The target is a TerB family tellurite resistance protein from an unclassified member of the Cytophagales, and the sequence may cover just one domain. The site is largely helical. It mixes hydrophobic side chains with lysine, arginine and glutamate, and takes in a few loop residues.

Target sequence: MEDSIIDLNKVKKSYFNLLAVFKTAGSVDGNYLACIVKWGIQLGVNADDLRELEKTTPSIPTDKAGRIDAIFHLVYMIYLDRVVEDLELEVASVYAEKLGFEKSLVGDLFKSIATMAYDEVTAKDLQREVEDFIKIQSN

Starting antibody Fv: VH: EVQLLESGGGLVQPGGSLRLSCAASGFDLKIYGMNWVRQAPGKGLEWVSSILFLFGFTYYADSLKGRFTISRDNSKNTLYLQMNSLRAEDTAVYYCARSDQLAFDIWGQGTLVTVSS VL: QSVLTQPPSASGTPGQRVTISCTGTSSNIGAFDLVSWYQQLPGTAPKLLIYGNNKRPSGVPNRFSGSKSGTSASLAISGLRSEDFADYYCGTFDKKLSASVFGGGTRLEIK

Folding the sequences together gives this model.
């Protein structure tokens, strides 16, 4: 239940990096726009956050630990309302591919998460599942 | 002082074009959503278009797609609406509005566009 | 036909409390905590009264309050005053349309 160990500033930075991917890929279609808006609102991204993020450069991580963290933050954003929508998985597949993973990674992760026998899944549970899943798949 | 000031409205014939401007002062428009909302005489508010966040993602009311283009010039702190192929039903007061998390917290006074023969 | 449905009018007397409803769907009011309310005095631009379902911006009196239940939202105005004569609009985002949407507006009369 306690999510005090999640660094929301890092999640907001990953969201900012994700936005840059969709900007460089061309205009955001209306289907994907709703998803991007949903995640920004659920994370509480406001003008103050954007002022701080503007001071940084968006970048897609290329190191193994950074790529895993980005997938974790993506899974975290999708799971915030406990409802996984097909459109969210579609957007996630685009970003996962840019991170150098298979398009199906996030969908397969949520299938694995759905089999977890917890009364309540915490951010730490999600992080461990993402890390373990990616290690198994990469072997 | 935070202000928005629209300009560029006027009388135009059907099929014509018009470009609206909205000068922002007292804040940096690139870190907010910027929006056009219109109101036909005696009618309610109708959202037209938005440009969001640092990266400038744009979106439009379905009925206006292809005819209207929202853009901004961050160096001039100015929002634009290019309106093409204008029709009588486009007659309205056009408001420029700032948003944060999709709530429109600052509005201009509006500029009247009349589309008439 | 507005995506969000409001009564076209409401009325009250000075000092009374009135509520204005805003009915949406699971793709808009039901999807987010993004309901906002706007006051438009005659001949003026709209002004934000409520955002995030129930939050007031600085300078808006606490006699204005908002709430949301399921796919419906309400604006409550207590201690009505003659200066509250205006049109009131609800607004939110619709994820299916990928659009900001407004209600049709409610004209509040003070009798």
């Amino acid at each position: 239940m306690e999510d005090s160990i999640i660094d929301l500033n890092k999640v907001k930075k990953s969201y900012f990096n994700l936005l840059a991917v969709f900007k460089t890929a061309g205009s955001v279609d209306g289907n994907y726009l709703a998803c991007i808006v949903k995640w920004g609102i659920q994370l509480g991204v406001n003008a103050d956050d954007l002022r701080e993020l503007e001071k940084t450069t968006p970048s897609i991580p290329t190191d193994k630990a950074g790529r895993i963290d980005a997938i974790f933050h993506l899974v975290y954003m999708i799971y915030l309302d406990r409802v996984v929508e097909d459109l969210e998985l579609e957007v996630a597949s685009v970003y996962a591919e840019k991170l150098g993973f298979e398009k199906s990674l996030v969908g397969d992760l949520f299938k694995s998460i759905a089999t977890m026998a917890y009364d309540e899944v915490t951010a730490k549970d999600l992080q461990r599942e993402v890390e373990d899943f990616i290690k198994i798949q990469s072997n | 002082e935070v202000q928005l000031l629209e300009s560029g409205g006027g009388l135009v014939q059907p099929g014509g074009s018009l470009r609206l401007s909205c000068a922002a002062s007292g804040f940096d428009l690139k870190i907010y959503g910027m929006n056009w909302v219109r109101q036909a005489p005696g009618k309610g508010l109708e959202w037209v278009s938005s440009i969001l966040f640092l990266f400038g993602f744009t979106y439009y009311a379905d009925s206006l797609k292809g005819r209207f283009t929202i853009s901004r010039d961050n160096s001039k702190n100015t929002l634009y609406l290019q309106m093409n192929s204008l029709r009588a039903e486009d007659t309205a007061v056009y408001y420029c509005a700032r948003s944060d998390q999709l709530a429109f917290d600052i509005w201009g006074q509006g500029t009247l566009v009349t589309v008439s023969s | 036909q507005s995506v969000l449905t409001q009564p076209p009018s409401a009325s009250g007397t000075p000092g009374q409390r009135v509520t204005i409803s805003c009915t949406g769907t699971s793709s808009n009011i039901g999807a987010f905590d993004l309901v906002s309310w706007y006051q438009q005095l005659p001949g003026t631009a709209p002004k934000l009264l409520i955002y995030g379902n129930n939050k007031r911006p600085s300078g808006v009196p606490n006699r204005f309050s908002g709430s949301k239940s399921g796919t419906s939202a309400s604006l409550a105005i207590s201690g009505l005053r003659s200066e509250d004569f205006a049109d009131y609009y609800c607004g939110t985002f619709d994820k299916k349309l990928s659009a900001s949407v407004f209600g049709g507006g409610t004209r509040l009369e003070i009798k």

Residues are numbered sequentially along each chain, not by an antibody convention. Every structure and outcome here is computed, and no affinity has been measured. Each candidate is built on, and compared with, the best design so far, called the incumbent.

The first candidate combines heavy-chain F57Y/Q101F with light-chain F93W, and comes out behind in the prediction. Heavy-chain Y57 hydrogen-bonds to the backbone of target L19 and K23, while F101 trades a backbone hydrogen bond to target V45 for packing around V37 and I41. Light-chain W93 moves off target V37 toward G30 and L33. The pose shifts, costing light-chain L34 its contact with target I41 and light-chain K95 its salt bridge to target E85. No single edit can be blamed.

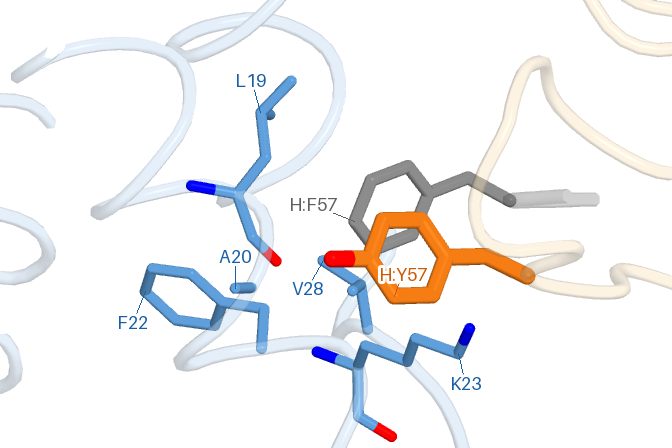
Heavy-chain F57Y beside target L19, F22, K23 and V28, with the old side chain gray, the new one orange and target residues blue. Here and below, any dashes link polar atoms that lie close in one sampled model; a bond that most other predictions lack is treated as absent in the text.

Heavy-chain L102F with light-chain F32L is predicted to boost binding. Heavy-chain L102 only grazes target V37, whereas phenylalanine lies against V37, G40 and I41. Light-chain L32 keeps the contact with target K38 and adds I41. Glycine leaves room on a helix surface for a ring, which may explain the gain, though either edit could contribute. Both carry forward.

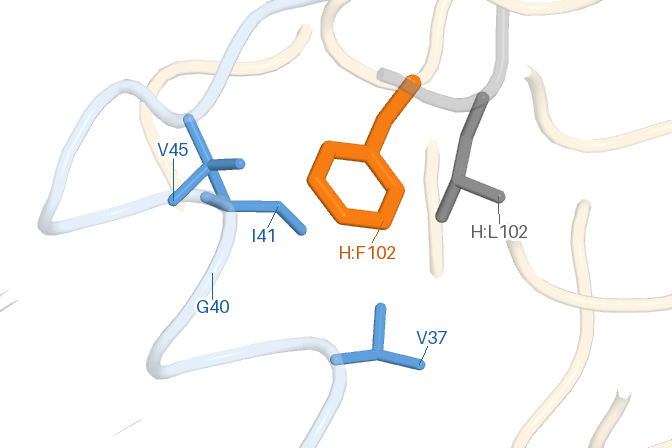
Heavy-chain L102F with target V37, G40, I41 and V45.

Pairing heavy-chain I31F with light-chain F93L ranks lower. The larger heavy-chain F31 reaches only the target residues that isoleucine already touches, and its neighbor Y32 loses a hydrogen bond to target R51. The smaller light-chain L93 holds target A34 but lets go of V37.

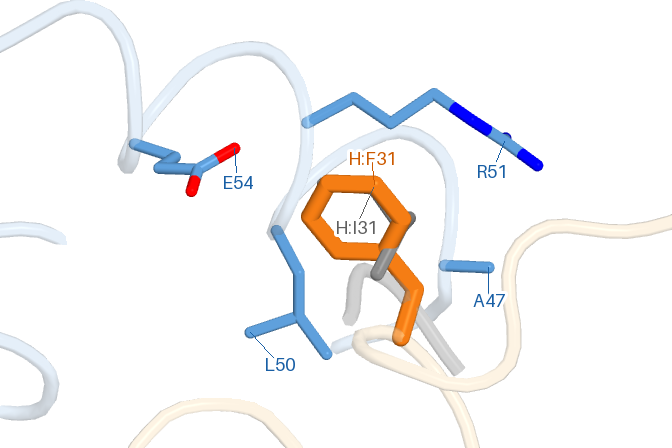
Heavy-chain I31F with target A47, L50, R51 and E54.

With heavy-chain F55V alone, predicted affinity falls. Phenylalanine spans target F16, L19, A20 and K23. Valine keeps the backbone hydrogen bond to K23 but packs only against L19, so it seems too short to cover this patch.

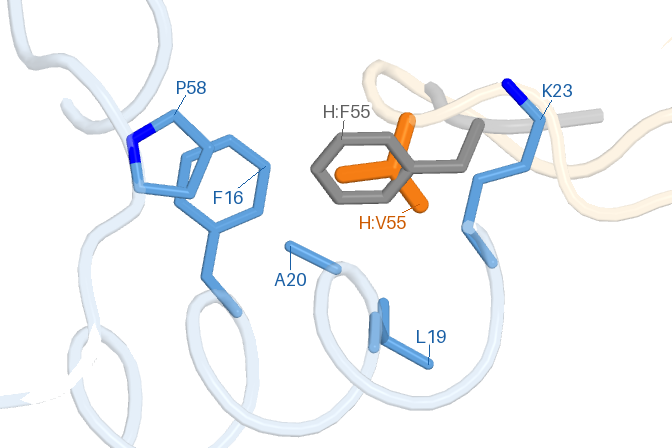
Heavy-chain F55V with target F16, L19, A20 and K23.

Heavy-chain F55Y is expected to reduce affinity sharply. The ring still meets target L19, A20 and K23, but the F16 contact and the backbone hydrogen bond to K23 disappear. The only addition is a hydroxyl, which suggests that this greasy patch has little room for a polar tip.

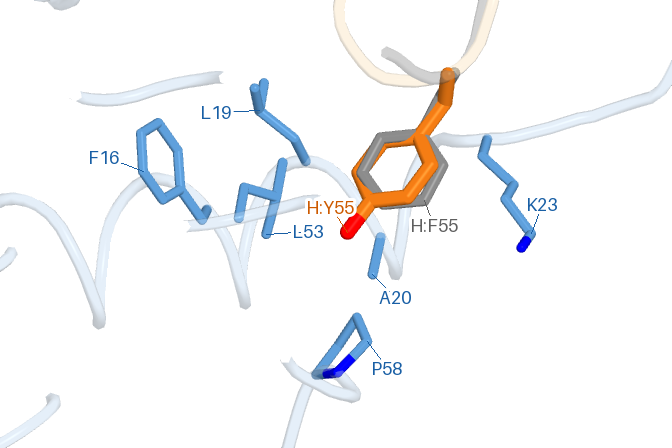
Heavy-chain F55Y with target F16, L19, A20, K23 and P58.

Heavy-chain F57Y together with light-chain K95R falls far behind in the prediction. In the incumbent, heavy-chain F57 rests on target L19, F22, K23 and V28, and light-chain K95 pairs with target E85 while lying near the like-charged K38. The candidate has no reliable pose, so contacts cannot explain the drop.

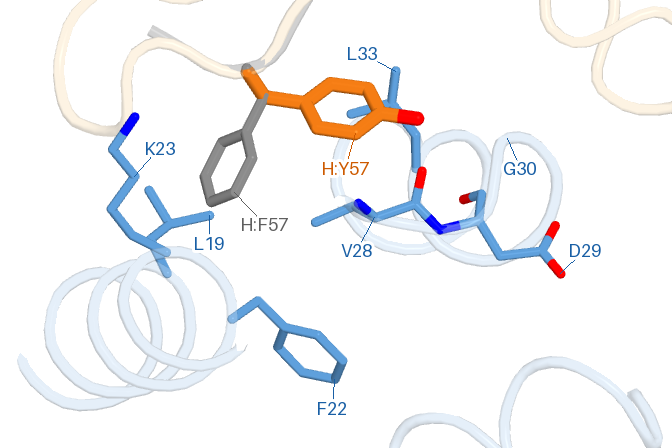
Heavy-chain F57Y, superimposed on the incumbent's pose, with target L19, F22, K23 and V28.

The heavy-chain pair F55Y/D100T also ranks much lower, and its placement is uncertain. It replaces an aspartate that hydrogen-bonds to the backbone of target A47, but F55Y does badly enough alone that little can be concluded about threonine.

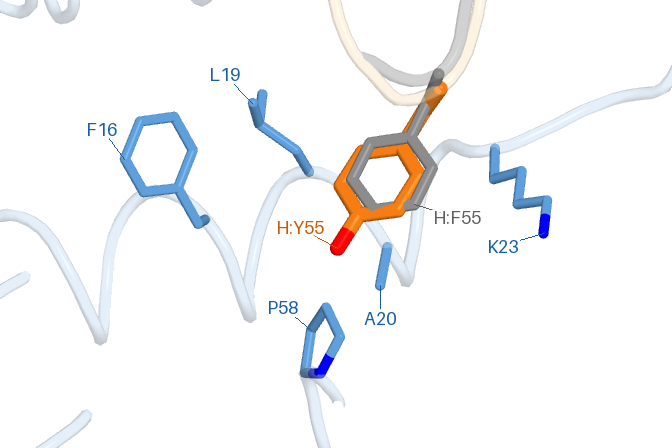
Heavy-chain F55Y with target F16, L19, A20 and K23.

For heavy-chain F55M with light-chain L32E/F93Y, predicted affinity falls steeply. All the replaced residues pack against the target. Glutamate might complement target K38, but it would also bring charge next to hydrophobic I41. Without a trustworthy pose, the cause stays open.

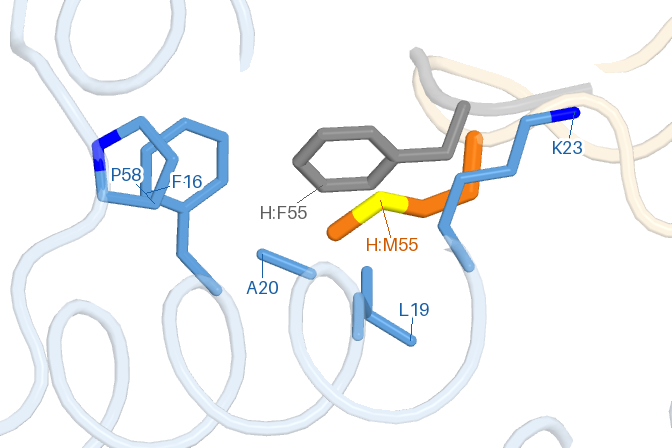
Heavy-chain F55M, superimposed on the incumbent's pose, with target F16, L19, A20 and K23.

Heavy-chain Y32P plus light-chain L34P is predicted to diminish binding. The tyrosine packs on target A47 and hydrogen-bonds to R51, and proline keeps no stable contact there. Light-chain P34 still touches target I41. The lost tyrosine contacts are a plausible cause, although either proline could also strain its loop.

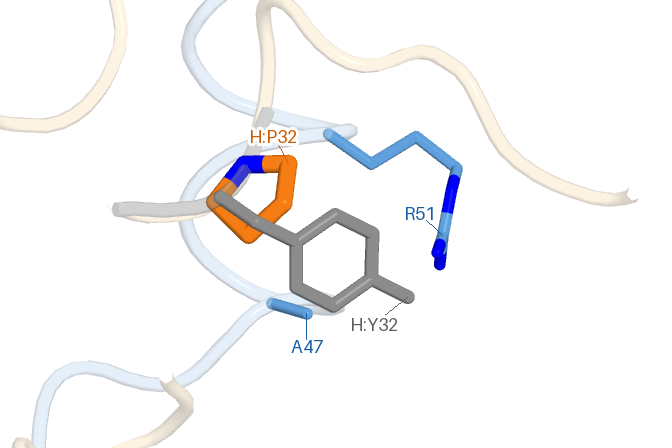
Heavy-chain Y32P with target A47 and R51.

Combining heavy-chain F102L with light-chain L32Y puts the candidate far behind in the prediction. Heavy-chain L102 retains target I41 but gives up V37 and G40, while light-chain Y32 touches K38 and I41 just as leucine does. This points toward the ring at heavy-chain 102 mattering, without isolating it.

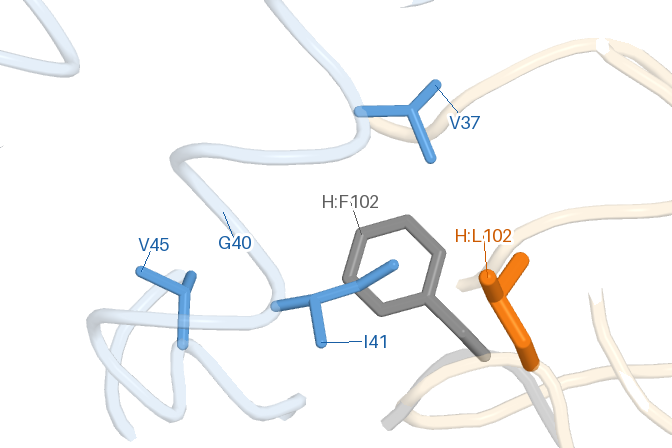
Heavy-chain F102L with target V37, G40 and I41.

Heavy-chain I31K/F57Y ranks far lower, with no dependable pose to inspect. Lysine would place a positive charge where isoleucine lies against target A47, L50, R51 and E54, and R51 might repel it. F57Y has again appeared in a losing candidate, though always in company.

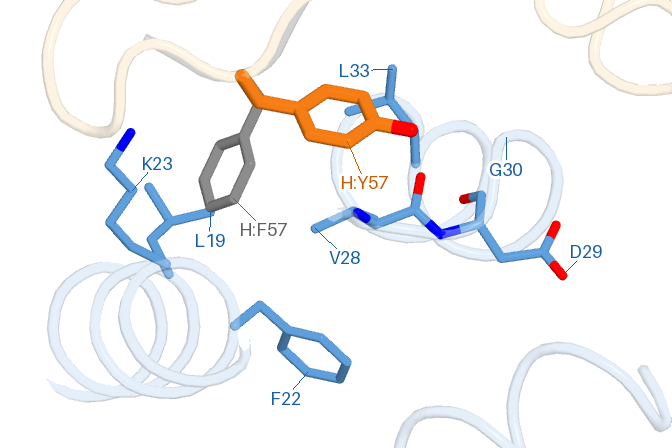
Heavy-chain F57Y, superimposed on the incumbent's pose, with target L19, F22, K23 and V28.

Heavy-chain Q101Y is expected to enhance affinity. In the incumbent, glutamine packs only against target N46. Tyrosine covers target V37, G40 and I41 and hydrogen-bonds to the backbone of G40 and V45, apparently suiting a surface that offers both hydrophobic packing and exposed backbone. The pose shifts too: heavy-chain Y59 gains a hydrogen bond to the backbone of target V28, while heavy-chain Y32 loses its bond to R51. This candidate becomes the incumbent.

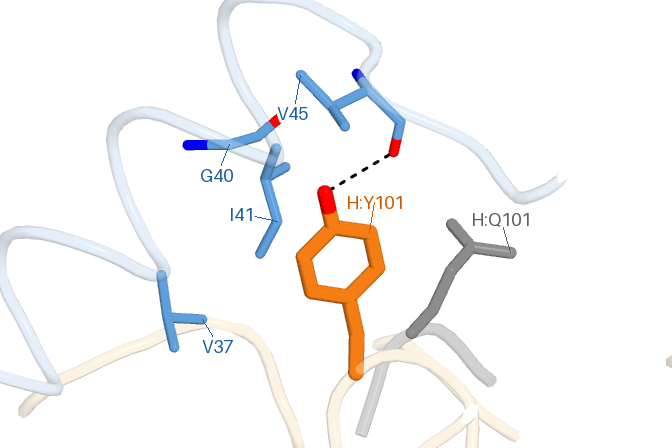
Heavy-chain Q101Y, with the two designs superimposed, beside target V37, G40, I41 and V45.

With heavy-chain Y101G/F102L and light-chain L32F, predicted affinity falls a long way. Heavy-chain G101 makes no lasting contact, L102 still touches target V37, and light-chain F32 merely brushes target K38 in a shifted pose. Removing both neighboring heavy-chain rings probably leaves this helix poorly covered.

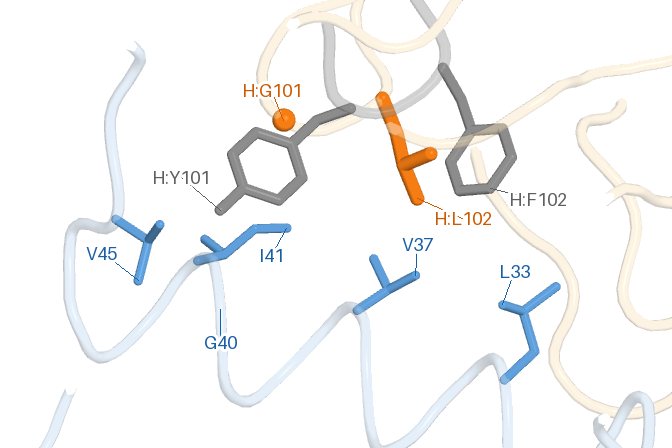
Heavy-chain Y101G/F102L with target L33, V37, G40, I41 and V45.

Heavy-chain L52I with light-chain L32F/S98F comes out ahead in the prediction. Heavy-chain 52 goes from grazing target L33 to packing on V37. Light-chain F32, the starting residue restored, meets target K38 and I41. Light-chain F98 exchanges serine's hydrogen bond to the backbone of target G30 for packing across L33, A34 and V37. The pose moves again, and heavy-chain Y32 regains its bond to target R51. Fuller hydrophobic coverage is a likely reason, but the credit is shared, and all three edits are kept.

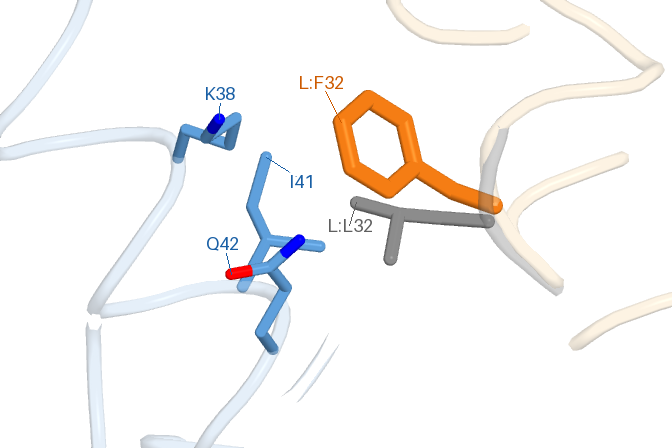
Light-chain L32F, with the two designs superimposed, beside target K38, I41 and Q42.

Heavy-chain Y101S leaves predicted affinity about level. In the current pose, tyrosine packs on target I41, G44 and N46 and hydrogen-bonds to the I41 backbone, whereas serine hardly reaches V45 and N46. The contacts do not explain why so little is lost, but the result suggests that an edit's value depends on the surrounding design. The incumbent keeps its tyrosine.

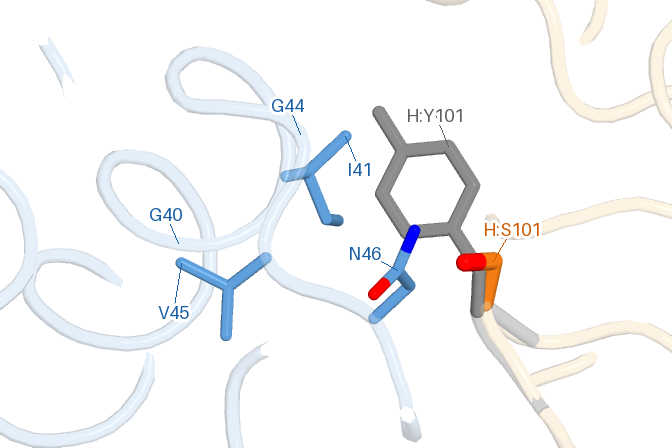
Heavy-chain Y101S with target I41, G44, V45 and N46.

Heavy-chain K30H ranks about the same as the incumbent. A hydrogen bond replaces lysine's salt bridge to target E54, and heavy-chain D28 no longer sits close to that like charge. These changes may offset each other, and lysine stays.

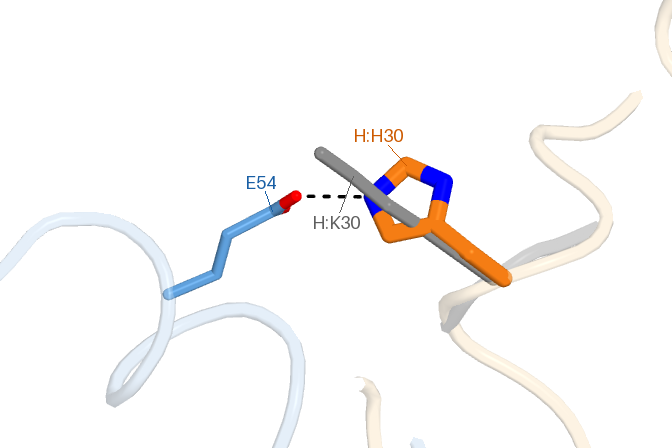
Heavy-chain K30H with target E54.

Heavy-chain F55R/D100N is predicted to diminish binding greatly, and yields no convincing pose. Arginine would put a charge on the hydrophobic patch around target F16 and L19, beside positive K23. That fits the other losses at heavy-chain 55, although replacing the aspartate that contacts target A47 may contribute.

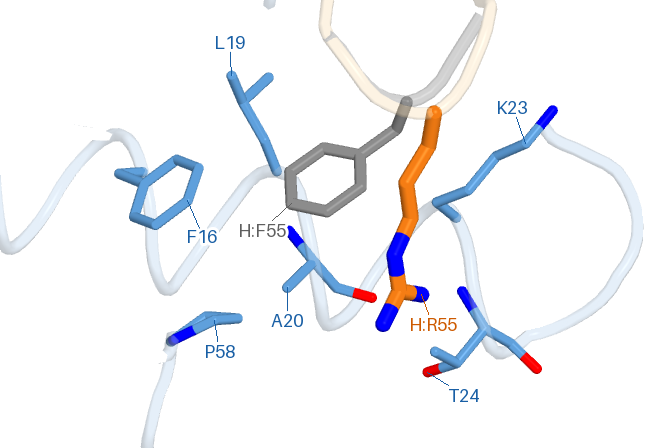
Heavy-chain F55R, superimposed on the incumbent's pose, with target F16, L19, A20 and K23.

The best design overall carries heavy-chain L52I/Q101Y/L102F and light-chain S98F. It ranks far above the starting antibody, and its interface is predicted with confidence.

Final design: VH: EVQLLESGGGLVQPGGSLRLSCAASGFDLKIYGMNWVRQAPGKGLEWVSSIIFLFGFTYYADSLKGRFTISRDNSKNTLYLQMNSLRAEDTAVYYCARSDYFAFDIWGQGTLVTVSS VL: QSVLTQPPSASGTPGQRVTISCTGTSSNIGAFDLVSWYQQLPGTAPKLLIYGNNKRPSGVPNRFSGSKSGTSASLAISGLRSEDFADYYCGTFDKKLFASVFGGGTRLEIK

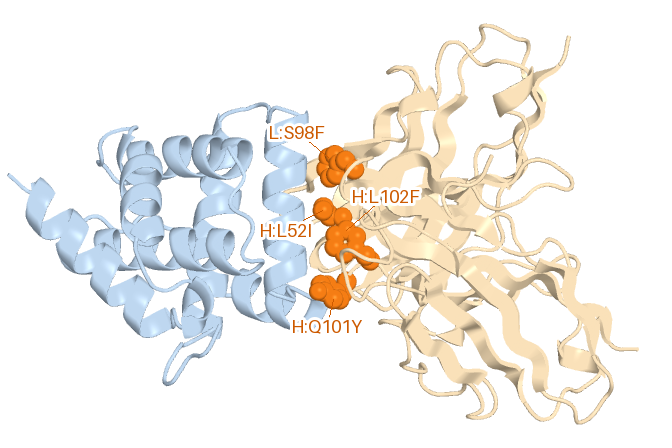
The final complex, with the target pale blue, the binder pale orange and side chains that differ from the start as orange spheres.

For this target, the predictions favor broad hydrophobic coverage of two patches. Target F16, L19, A20 and K23 take phenylalanine at heavy-chain 55, with heavy-chain F53, L54 and F57 alongside. The helix bearing target L33, A34, V37 and I41 takes rings at heavy-chain 102 and light-chain 93 and 98, supported by heavy-chain I52, though this evidence comes from grouped edits. At the polar edge, the predictions favor keeping heavy-chain Y32 against target R51, D100 at the A47 backbone, and lysine or histidine at heavy-chain 30 facing target E54. Heavy-chain 101 benefits from tyrosine in one setting but tolerates serine in the final one. Above all, the predictions argue against shrinking heavy-chain F55 or giving it a hydroxyl. More tentatively, they discourage leucine at heavy-chain 102, tyrosine at heavy-chain 57, and prolines or new charges in place of packing residues.